Redesigning a minibinder against a Streptomyces AMP-binding protein

The target is an AMP-binding protein from Streptomyces.

Target sequence: MPLAWPKNMPPSLDIPTAGADALLAGAARAYPGRLALLDGEESLTLAELHTAALRVAGGLRRRGLEPGDAVAPHMPHTYWYVVAYYGALCAGLAVAPVNPAQPAAPLRTQLTDCGAKAVFTHPANAVVLAEAAPGTIRLVVHVPGTVAGPAPEGAALPAGSVPLAQLPAGEPLEGCTRQRRGDDGH

Starting minibinder: RERLDDDIPVVIVLRRPDGSPSSLADIFRAEIDGLNVEIFAFGPRPLTPAERAEAVEEARRRLRAR

Predicted structure:
């Protein structure tokens, strides 16, 4: 039984997959001001969510991730989790959630078992990630440190960690090539 | 015209106020006031059907408050 999943948690999630990037792009173009994401007092329009997802997707693809590769969110469950989720889908990647509160040994096991090539983390969790990350992790992306409280300026981020907010938002969509099948459901 | 507005849900994040539980992700869809809504519910354990109904009502309140 996987350590990252509660005993009764379904093994798969009901989330749009193939074509989600094209659907989000079209919706954001047609209805850029429509509410897309609400998290307490924070909200994103479709245009804002699409832009955030493209920044994630572009950064992942430019750093060598390819469709079918797995990425692991290792961070507090906030709206940035949703952004990372849609960004990975836009890049054609699989999302393999991991428990951010785990010690390093079980975290390493989960990252190894899912074959994650990238991890999204929060600076508060970066120390445990630095201890845990298997050699197959090619990229660590960190969300803003203010997401769950004051920025931990003294927190040790893994070397080469990339801030999510600094991923290029204007990168060509072809660098964020979506996973396309001949049968996309329209 | 494509059915894009019907295919992209409004995403609502709901968190339990106590603790910082690590696992969870009860992600489910509901129709709320004619909108397709996808609820990301974070908490210490998966939601029961009654808790999902409460989450839908909380999401409805937040949408109406906007």
């Amino acid at each position: 039984m996987p350590l990252a999943w509660p005993k009764n948690m379904p093994p798969s999630l009901d989330i749009p997959t193939a074509g989600a990037d094209a659907l989000l792009a079209g919706a954001a173009r047609a209805y850029p001001g429509r509410l897309a994401l609400l998290d307490g007092e924070e909200s994103l329009t479709l245009a804002e969510l699409h832009t955030a997802a493209l920044r994630v997707a572009g950064g992942l693809r430019r750093r060598g991730l390819e469709p079918g590769d797995a990425v692991a969110p290792h961070m507090p469950h906030t709206y940035w989790y949703v952004v990372a989720y849609y960004g990975a889908l836009c890049a054609g990647l699989a999302v393999a959630p991991v428990n951010p509160a785990q010690p390093a040994a079980p975290l390493r096991t989960q990252l190894t078992d899912c074959g994650a090539k990238a991890v999204f983390t929060h600076p508060a969790n970066a120390v445990v990630l630095a201890e845990a990350a298997p050699g197959t992790i090619r990229l660590v992306v960190h969300v803003p440190g203010t997401v769950a409280g004051p920025a931990p300026e003294g927190a040790a981020l893994p070397a080469g960690s990339v801030p999510l907010a600094q991923l290029p938002a204007g990168e060509p969509l072809e660098g964020c090539t979506r996973q396309r099948r001949g049968d996309d459901g329209h | 015209r494509e059915r894009l507005d019907d295919d992209i849900p409004v995403v609502i994040v709901l968190r339990r106020p106590d603790g910082s539980p690590s696992s969870l992700a009860d992600i489910f869809r509901a129709e709320i006031d004619g909108l397709n809504v996808e609820i990301f519910a974070f908490g210490p354990r998966p939601l029961t059907p009654a808790e999902r109904a409460e989450a839908v009502e909380e999401a409805r309140r937040r949408l109406r408050a906007r």

All structures and binding effects described here are computed estimates, and none has been tested by experiment.

1. The parent sequence, meaning the best design so far, is at first the starting minibinder. Its loop residue Leu24 only grazes the target's Met9. Does tyrosine in place of Leu24 compromise recognition of the target? No, predicted recognition improves greatly, and Tyr24 is carried forward. The tyrosine merely brushes the target's Pro6, while the binder's Ile27 comes to rest against the target's His77. The ring may help seat this part of the binder, but its own light contact does not explain so large a gain.

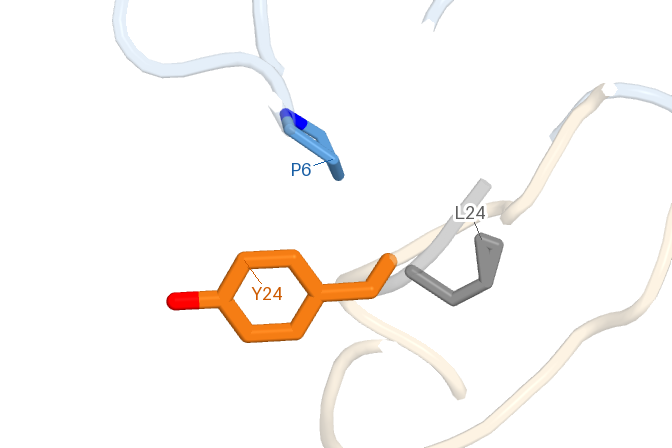
Tyrosine in place of Leu24 near the target's Pro6, with the old binder laid onto the new pose; in the close-ups, old side chains are gray, new ones orange and target residues blue. Dashes in these pictures mark polar contacts in a single prediction; the discussion ignores those that don't recur across predictions.

2. Tyr24 now lies lightly against the target's Pro6. How does predicted affinity change with valine in place of Tyr24? It falls sharply, so tyrosine stays. Val24 just reaches the target's His77, and the binder shifts. Its Arg15 and Ser22 gain hydrogen bonds to His77, but its Ile27 and Phe40 lose that residue, and its Phe42 leaves the target's Pro76. Since both leucine and valine trail tyrosine, a large aromatic side chain seems to suit this position better than an aliphatic one.

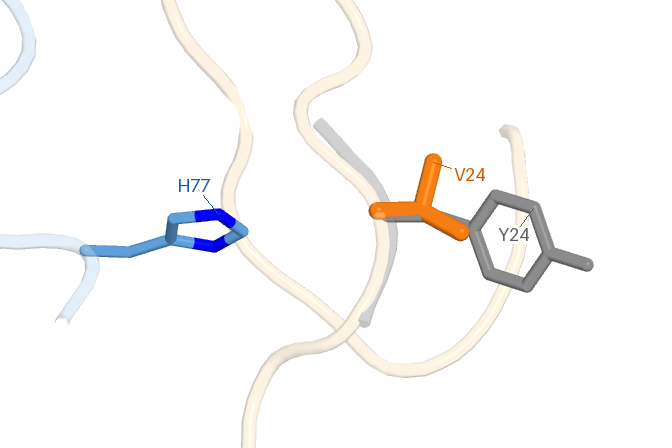
Valine in place of Tyr24 near the target's His77, with the old binder laid onto the new pose.

3. The binder's Arg15, in the loop after its first strand, forms a salt bridge with the target's Asp39. Should alanine in place of Arg15 be considered a gain-of-binding mutation? No, it is predicted to lose a great deal of binding, and arginine is kept. Ala15 has no lasting contact with the target, the binder moves, and its Ile27 parts from the target's His77. A methyl group has neither the reach nor the charge to pair with aspartate, so the salt bridge probably helps hold the binder in position.

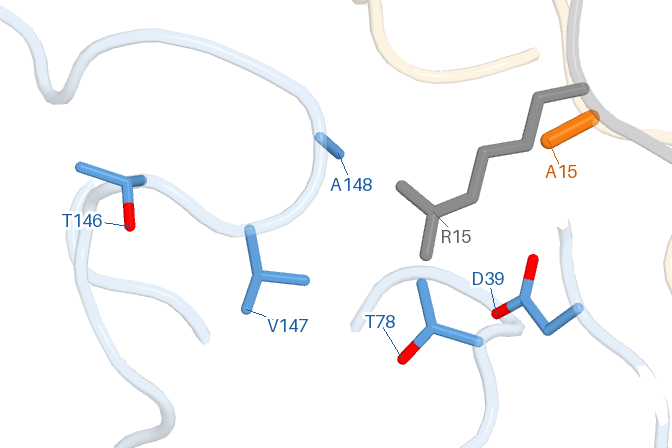
Alanine in place of Arg15, with the target's Asp39, Thr78, Thr146, Val147 and Ala148.

4. Ile27, on the binder's second strand, rests against the target's Pro10 and His77. In which direction does leucine in place of Ile27 shift affinity? In neither; predicted affinity is about the same, and the parent sequence stands. Leu27 keeps Pro10 but loses His77. Elsewhere, the binder's Asp5 gains a salt bridge to the target's Arg34, and its Ile12 meets the target's Leu38. These gains may offset the loss, or the contact between position 27 and His77 may matter little by itself.

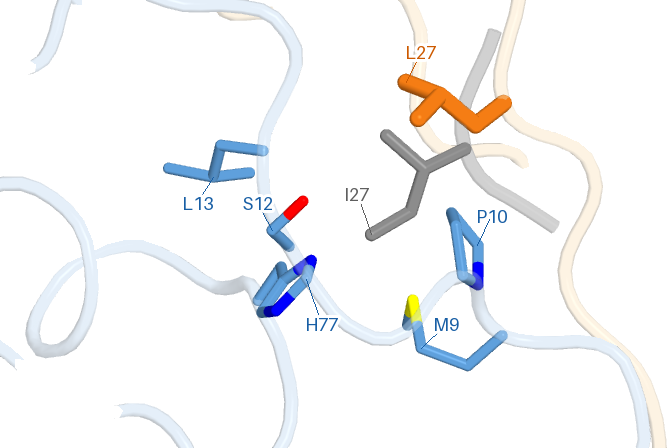
Leucine in place of Ile27, with the target's Met9, Pro10, Ser12, Leu13 and His77.

5. Arg62, in the binder's helix, skims the target's Leu38 and Gly40. If the parent sequence acquired proline in place of Arg62, which way would binding move? Downward, according to the prediction, so the mutation is dropped. Pro62 actually sits more firmly against Leu38, and the contacts do not account for the decline. Proline lacks the backbone NH needed for helical hydrogen bonding, so it may disturb the end of the helix, near where the binder's Arg66 meets the target.

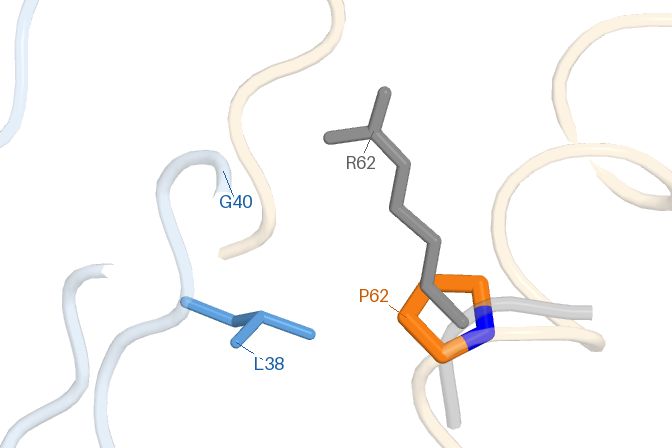
Proline in place of Arg62, with the target's Leu38 and Gly40.

6. Asp26, on the binder's second strand, grazes the target's Asn8, while Phe42, on its third, lies against the target's Pro76, His77 and Thr78. Is glycine in place of Asp26, together with histidine in place of Phe42, bad news for binding? No, the prediction is good news, and both mutations join the parent sequence. Gly26 makes no steady contact. His42 gives up Thr78, stays against Pro76 and His77, and adds a hydrogen bond to the His77 backbone. The binder's Asp5 and Glu38 also gain contact with the target's Arg34 and Leu13, respectively. A ring that can hydrogen bond plausibly suits this loop, though either mutation could be responsible for the gain.

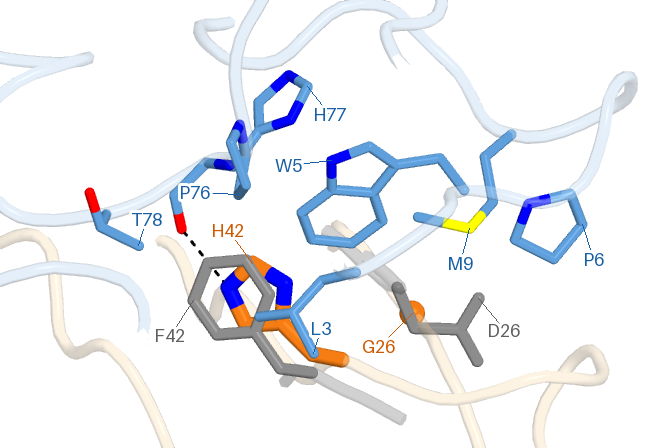
Glycine in place of Asp26 and histidine in place of Phe42, with the target's Leu3, Trp5, Pro6, Met9, Pro76, His77 and Thr78.

7. The binder's loop residue Ile8 nestles among the target's Leu23, Leu24, Leu46 and Tyr86 and makes a backbone hydrogen bond to Arg34. On the binder's third strand, Glu38 touches the target's Leu13 and hydrogen bonds to the backbone of Asp14. Do phenylalanine in place of Ile8 and asparagine in place of Glu38 compromise recognition? Yes, predicted recognition suffers badly, and neither is kept. Phe8 lies against the target's Ala27 and Tyr31 instead, and Asn38 only brushes its Ile15. The binder shifts, and its Asp5 and Pro9 lose their contacts with Arg34. The ring may be too bulky for the hydrophobic pocket, although the lost glutamate hydrogen bond could matter too.

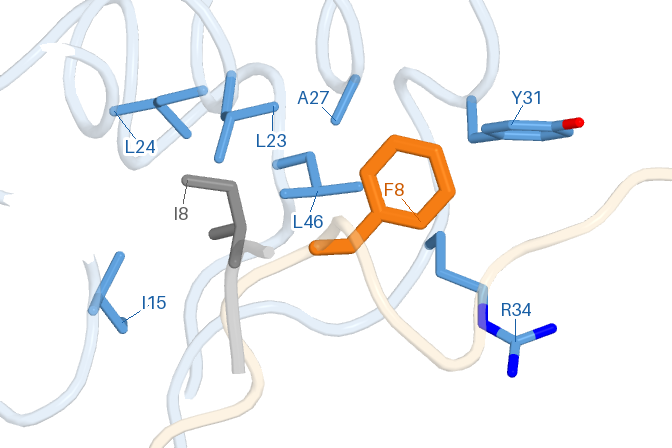
Phenylalanine in place of Ile8, with the target's Ile15, Leu23, Leu24, Ala27, Tyr31, Arg34 and Leu46.

8. Pro9, just before the binder's first strand, touches the target's Ile15 and makes a backbone hydrogen bond to Arg34. What happens to predicted affinity with alanine in place of Pro9? It holds roughly steady, and proline stays. Ala9 has only faint contact with the target's Arg34 and Ala36, while the binder's Ile8 gains the target's Ala27 and its Pro21 gains Thr78. The proline ring appears dispensable, perhaps because small adjustments elsewhere compensate.

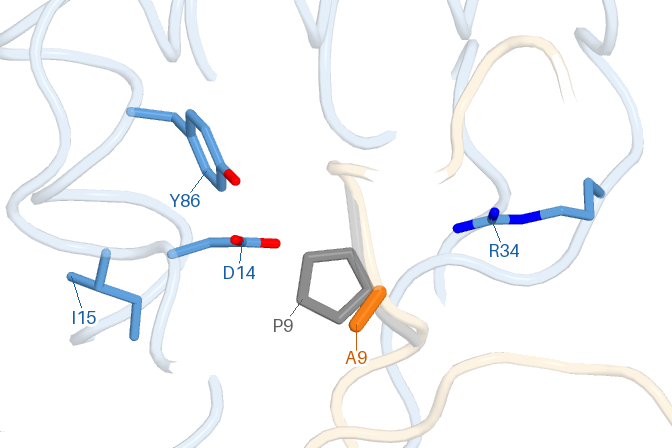
Alanine in place of Pro9, with the target's Asp14, Ile15, Arg34 and Tyr86.

9. In the current parent sequence, Ile27 contacts the target's Met9, Ser12 and His77. Does proline in place of Ile27 count as a gain-of-binding mutation? No, it is predicted to be about neutral, and isoleucine remains. Pro27 lies against the target's Leu13 and His77, while the binder's Glu38 loses Leu13. With leucine and proline each roughly matching isoleucine, this position seems to accept nonpolar side chains of quite different shapes.

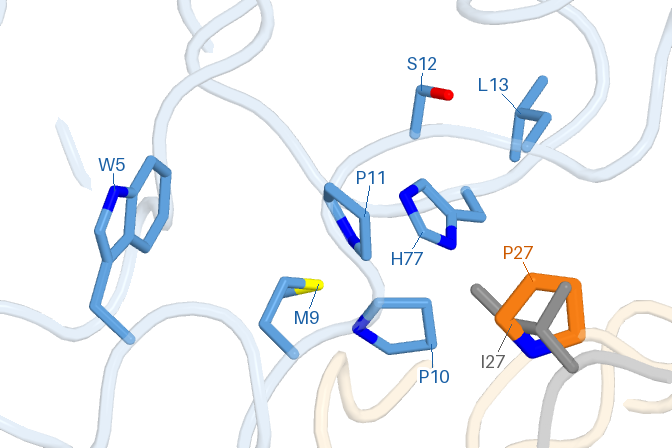
Proline in place of Ile27, with the target's Trp5, Met9, Pro10, Pro11, Ser12, Leu13 and His77.

10. The binder's loop residue Pro21 has no steady partner, and its helical Arg62 lightly touches the target's Leu38 and Gly40. Which way do leucine in place of Pro21 and histidine in place of Arg62 shift affinity? Downward; affinity is predicted to drop, and both are discarded. Leu21 reaches the target's Pro76, Thr78 and Ala148, and His62 still skims Leu38. However, the binder's Ile8 loses the target's Leu46 and Tyr86. New contact at one end may come at the cost of a snug pocket at the other, but the two mutations cannot be judged separately.

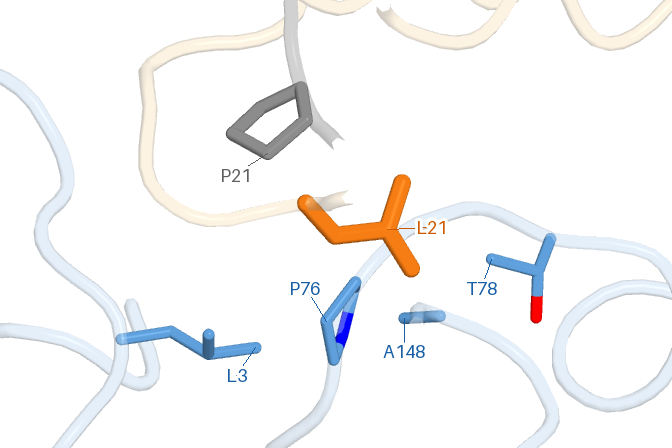
Leucine in place of Pro21, with the target's Leu3, Pro76, Thr78 and Ala148 and the old binder laid onto the new pose.

11. Gly26, on the binder's second strand, makes no lasting contact with the target. Suppose the parent sequence took asparagine in place of Gly26: where would binding go? Upward, by the prediction, and Asn26 is carried forward. It has no steady partner either. The binder's Pro21 gains the target's Thr78, while its Arg15, Arg29 and Glu38 lose contacts with Val147, Asp14 and Leu13, respectively. These changes offer no clear explanation. Replacing a flexible glycine may simply steady the strand.

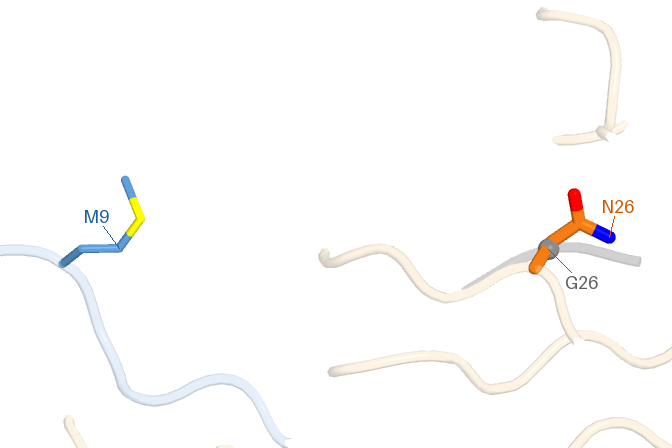
Asparagine in place of Gly26, with the target's Met9.

12. Val13, on the binder's first strand, pairs backbone to backbone with the target's Leu38 and rests against its Asp39 and Thr78. Is tryptophan in place of Val13 bad news for binding? Yes, very bad news in the prediction, so valine stays. Trp13 keeps those contacts and also reaches the target's His77, hydrogen bonding to its backbone. But the binder shifts: its Asp5 loses a backbone hydrogen bond to the target's Arg34, its Val11 leaves Val82, and its Arg15 leaves Thr78. The large indole probably fits only by pushing the rest of the interface out of place.

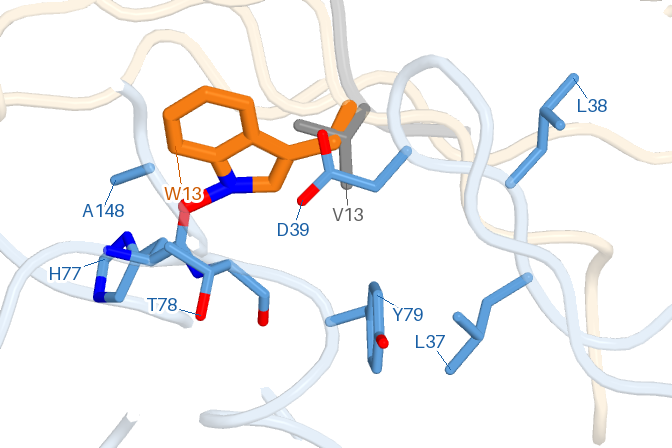
Tryptophan in place of Val13, with the target's Leu37, Leu38, Asp39, His77, Thr78, Tyr79 and Ala148.

13. The binder's loop residue Asp7 touches the target's Leu23. Next to it, Ile8 fills the pocket of Leu23, Leu24, Ala27, Leu46 and Tyr86 and makes a backbone hydrogen bond to Arg34. Do serine in place of Asp7 and leucine in place of Ile8 compromise recognition? Yes, predicted recognition is far poorer, and the pair is rejected. The variant cannot be placed reliably on the target, so its contacts are unknown. The pocket may need isoleucine's particular branching, which would also fit the phenylalanine result, but the loss of Asp7 could equally be the cause.

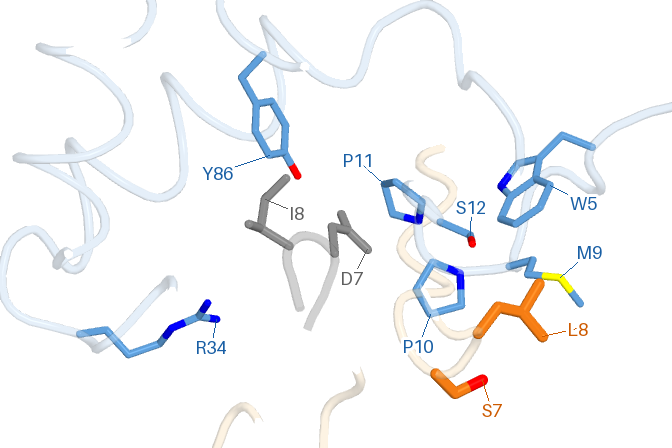
Serine in place of Asp7 and leucine in place of Ile8, with the variant laid onto the earlier design's pose beside the target's Trp5, Met9, Pro10, Pro11, Ser12, Arg34 and Tyr86.

14. The binder's loop residue Ser22 brushes the target's Pro76, and its His42 lies against the target's His77, hydrogen bonding to that residue's backbone. How does predicted affinity respond to asparagine in place of Ser22 and serine in place of His42? It falls, and the parent sequence is retained. Asn22 still only brushes Pro76, while Ser42 scarcely reaches His77 and makes no hydrogen bond. The binder's Arg15 and Pro21 lose the target's Thr78, and Pro21 also loses Pro76. Serine is probably too short to stand in for histidine, though Asn22 may contribute.

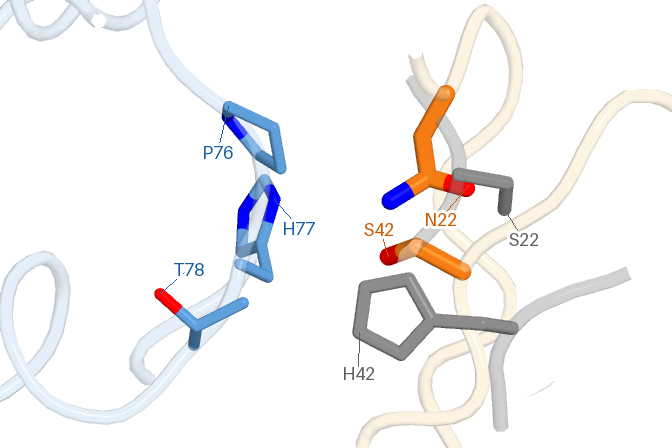
Asparagine in place of Ser22 and serine in place of His42, with the target's Pro76, His77 and Thr78.

15. Ser20 sits in a binder loop with no steady target contact. Should threonine in place of Ser20 be considered a gain-of-binding mutation? No, predicted binding is about the same, and serine stays. Thr20 also finds no partner, so its extra methyl group presumably has little to act on.

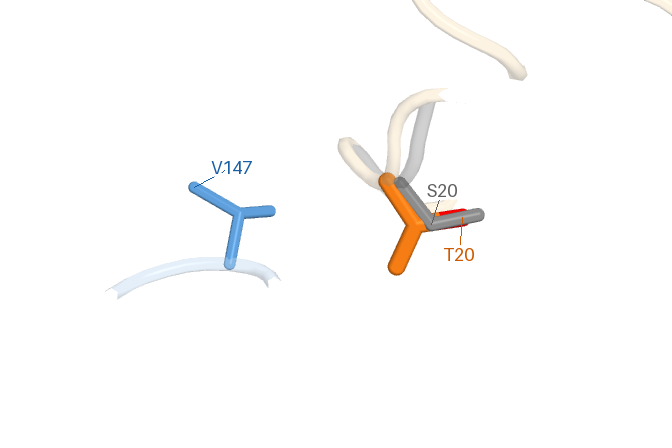
Threonine in place of Ser20, with the target's Val147.

The best design overall is the one from step 11, carrying Tyr24, Asn26 and His42. It is predicted to bind far better than the starting minibinder, and its interface is modeled with confidence.

Final sequence: RERLDDDIPVVIVLRRPDGSPSSYANIFRAEIDGLNVEIFAHGPRPLTPAERAEAVEEARRRLRAR

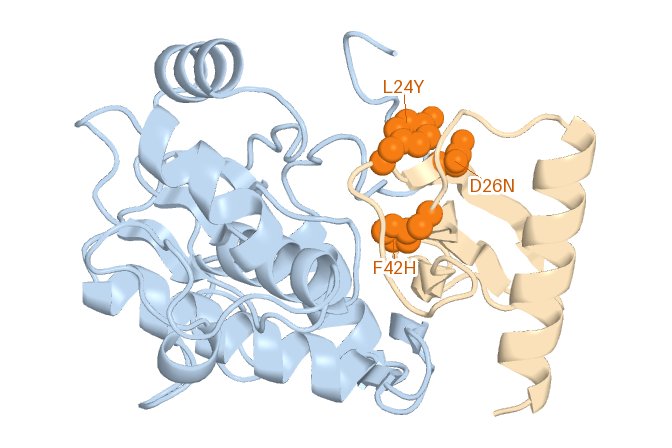
The whole final complex, with the target pale blue, the binder pale orange and the side chains that differ from the start as orange spheres.

The predictions favor a binder whose first strand pairs with the target's Ala36 and Leu38 through the backbones of Val11 and Val13, with a compact side chain at position 13. On one side of that strand, the binder's Ile8 fills the hydrophobic pocket around the target's Leu23, Leu24 and Tyr86. It is best kept, although it was only ever changed alongside another residue. On the other side, the binder's Arg15 supplies a long, positively charged partner for the target's Asp39.

Against the target's His77, the favored designs place Phe40 and His42, the latter offering both a ring and a hydrogen bond, though its benefit was never isolated. Tyrosine is preferred at binder position 24 and asparagine over glycine at 26, despite little direct contact, while positions 9, 20 and 27 tolerate the replacements tried. The predictions argue against bulk at 13, loss of the arginine at 15, proline in the helix at 62, and new local contacts that displace the established ones.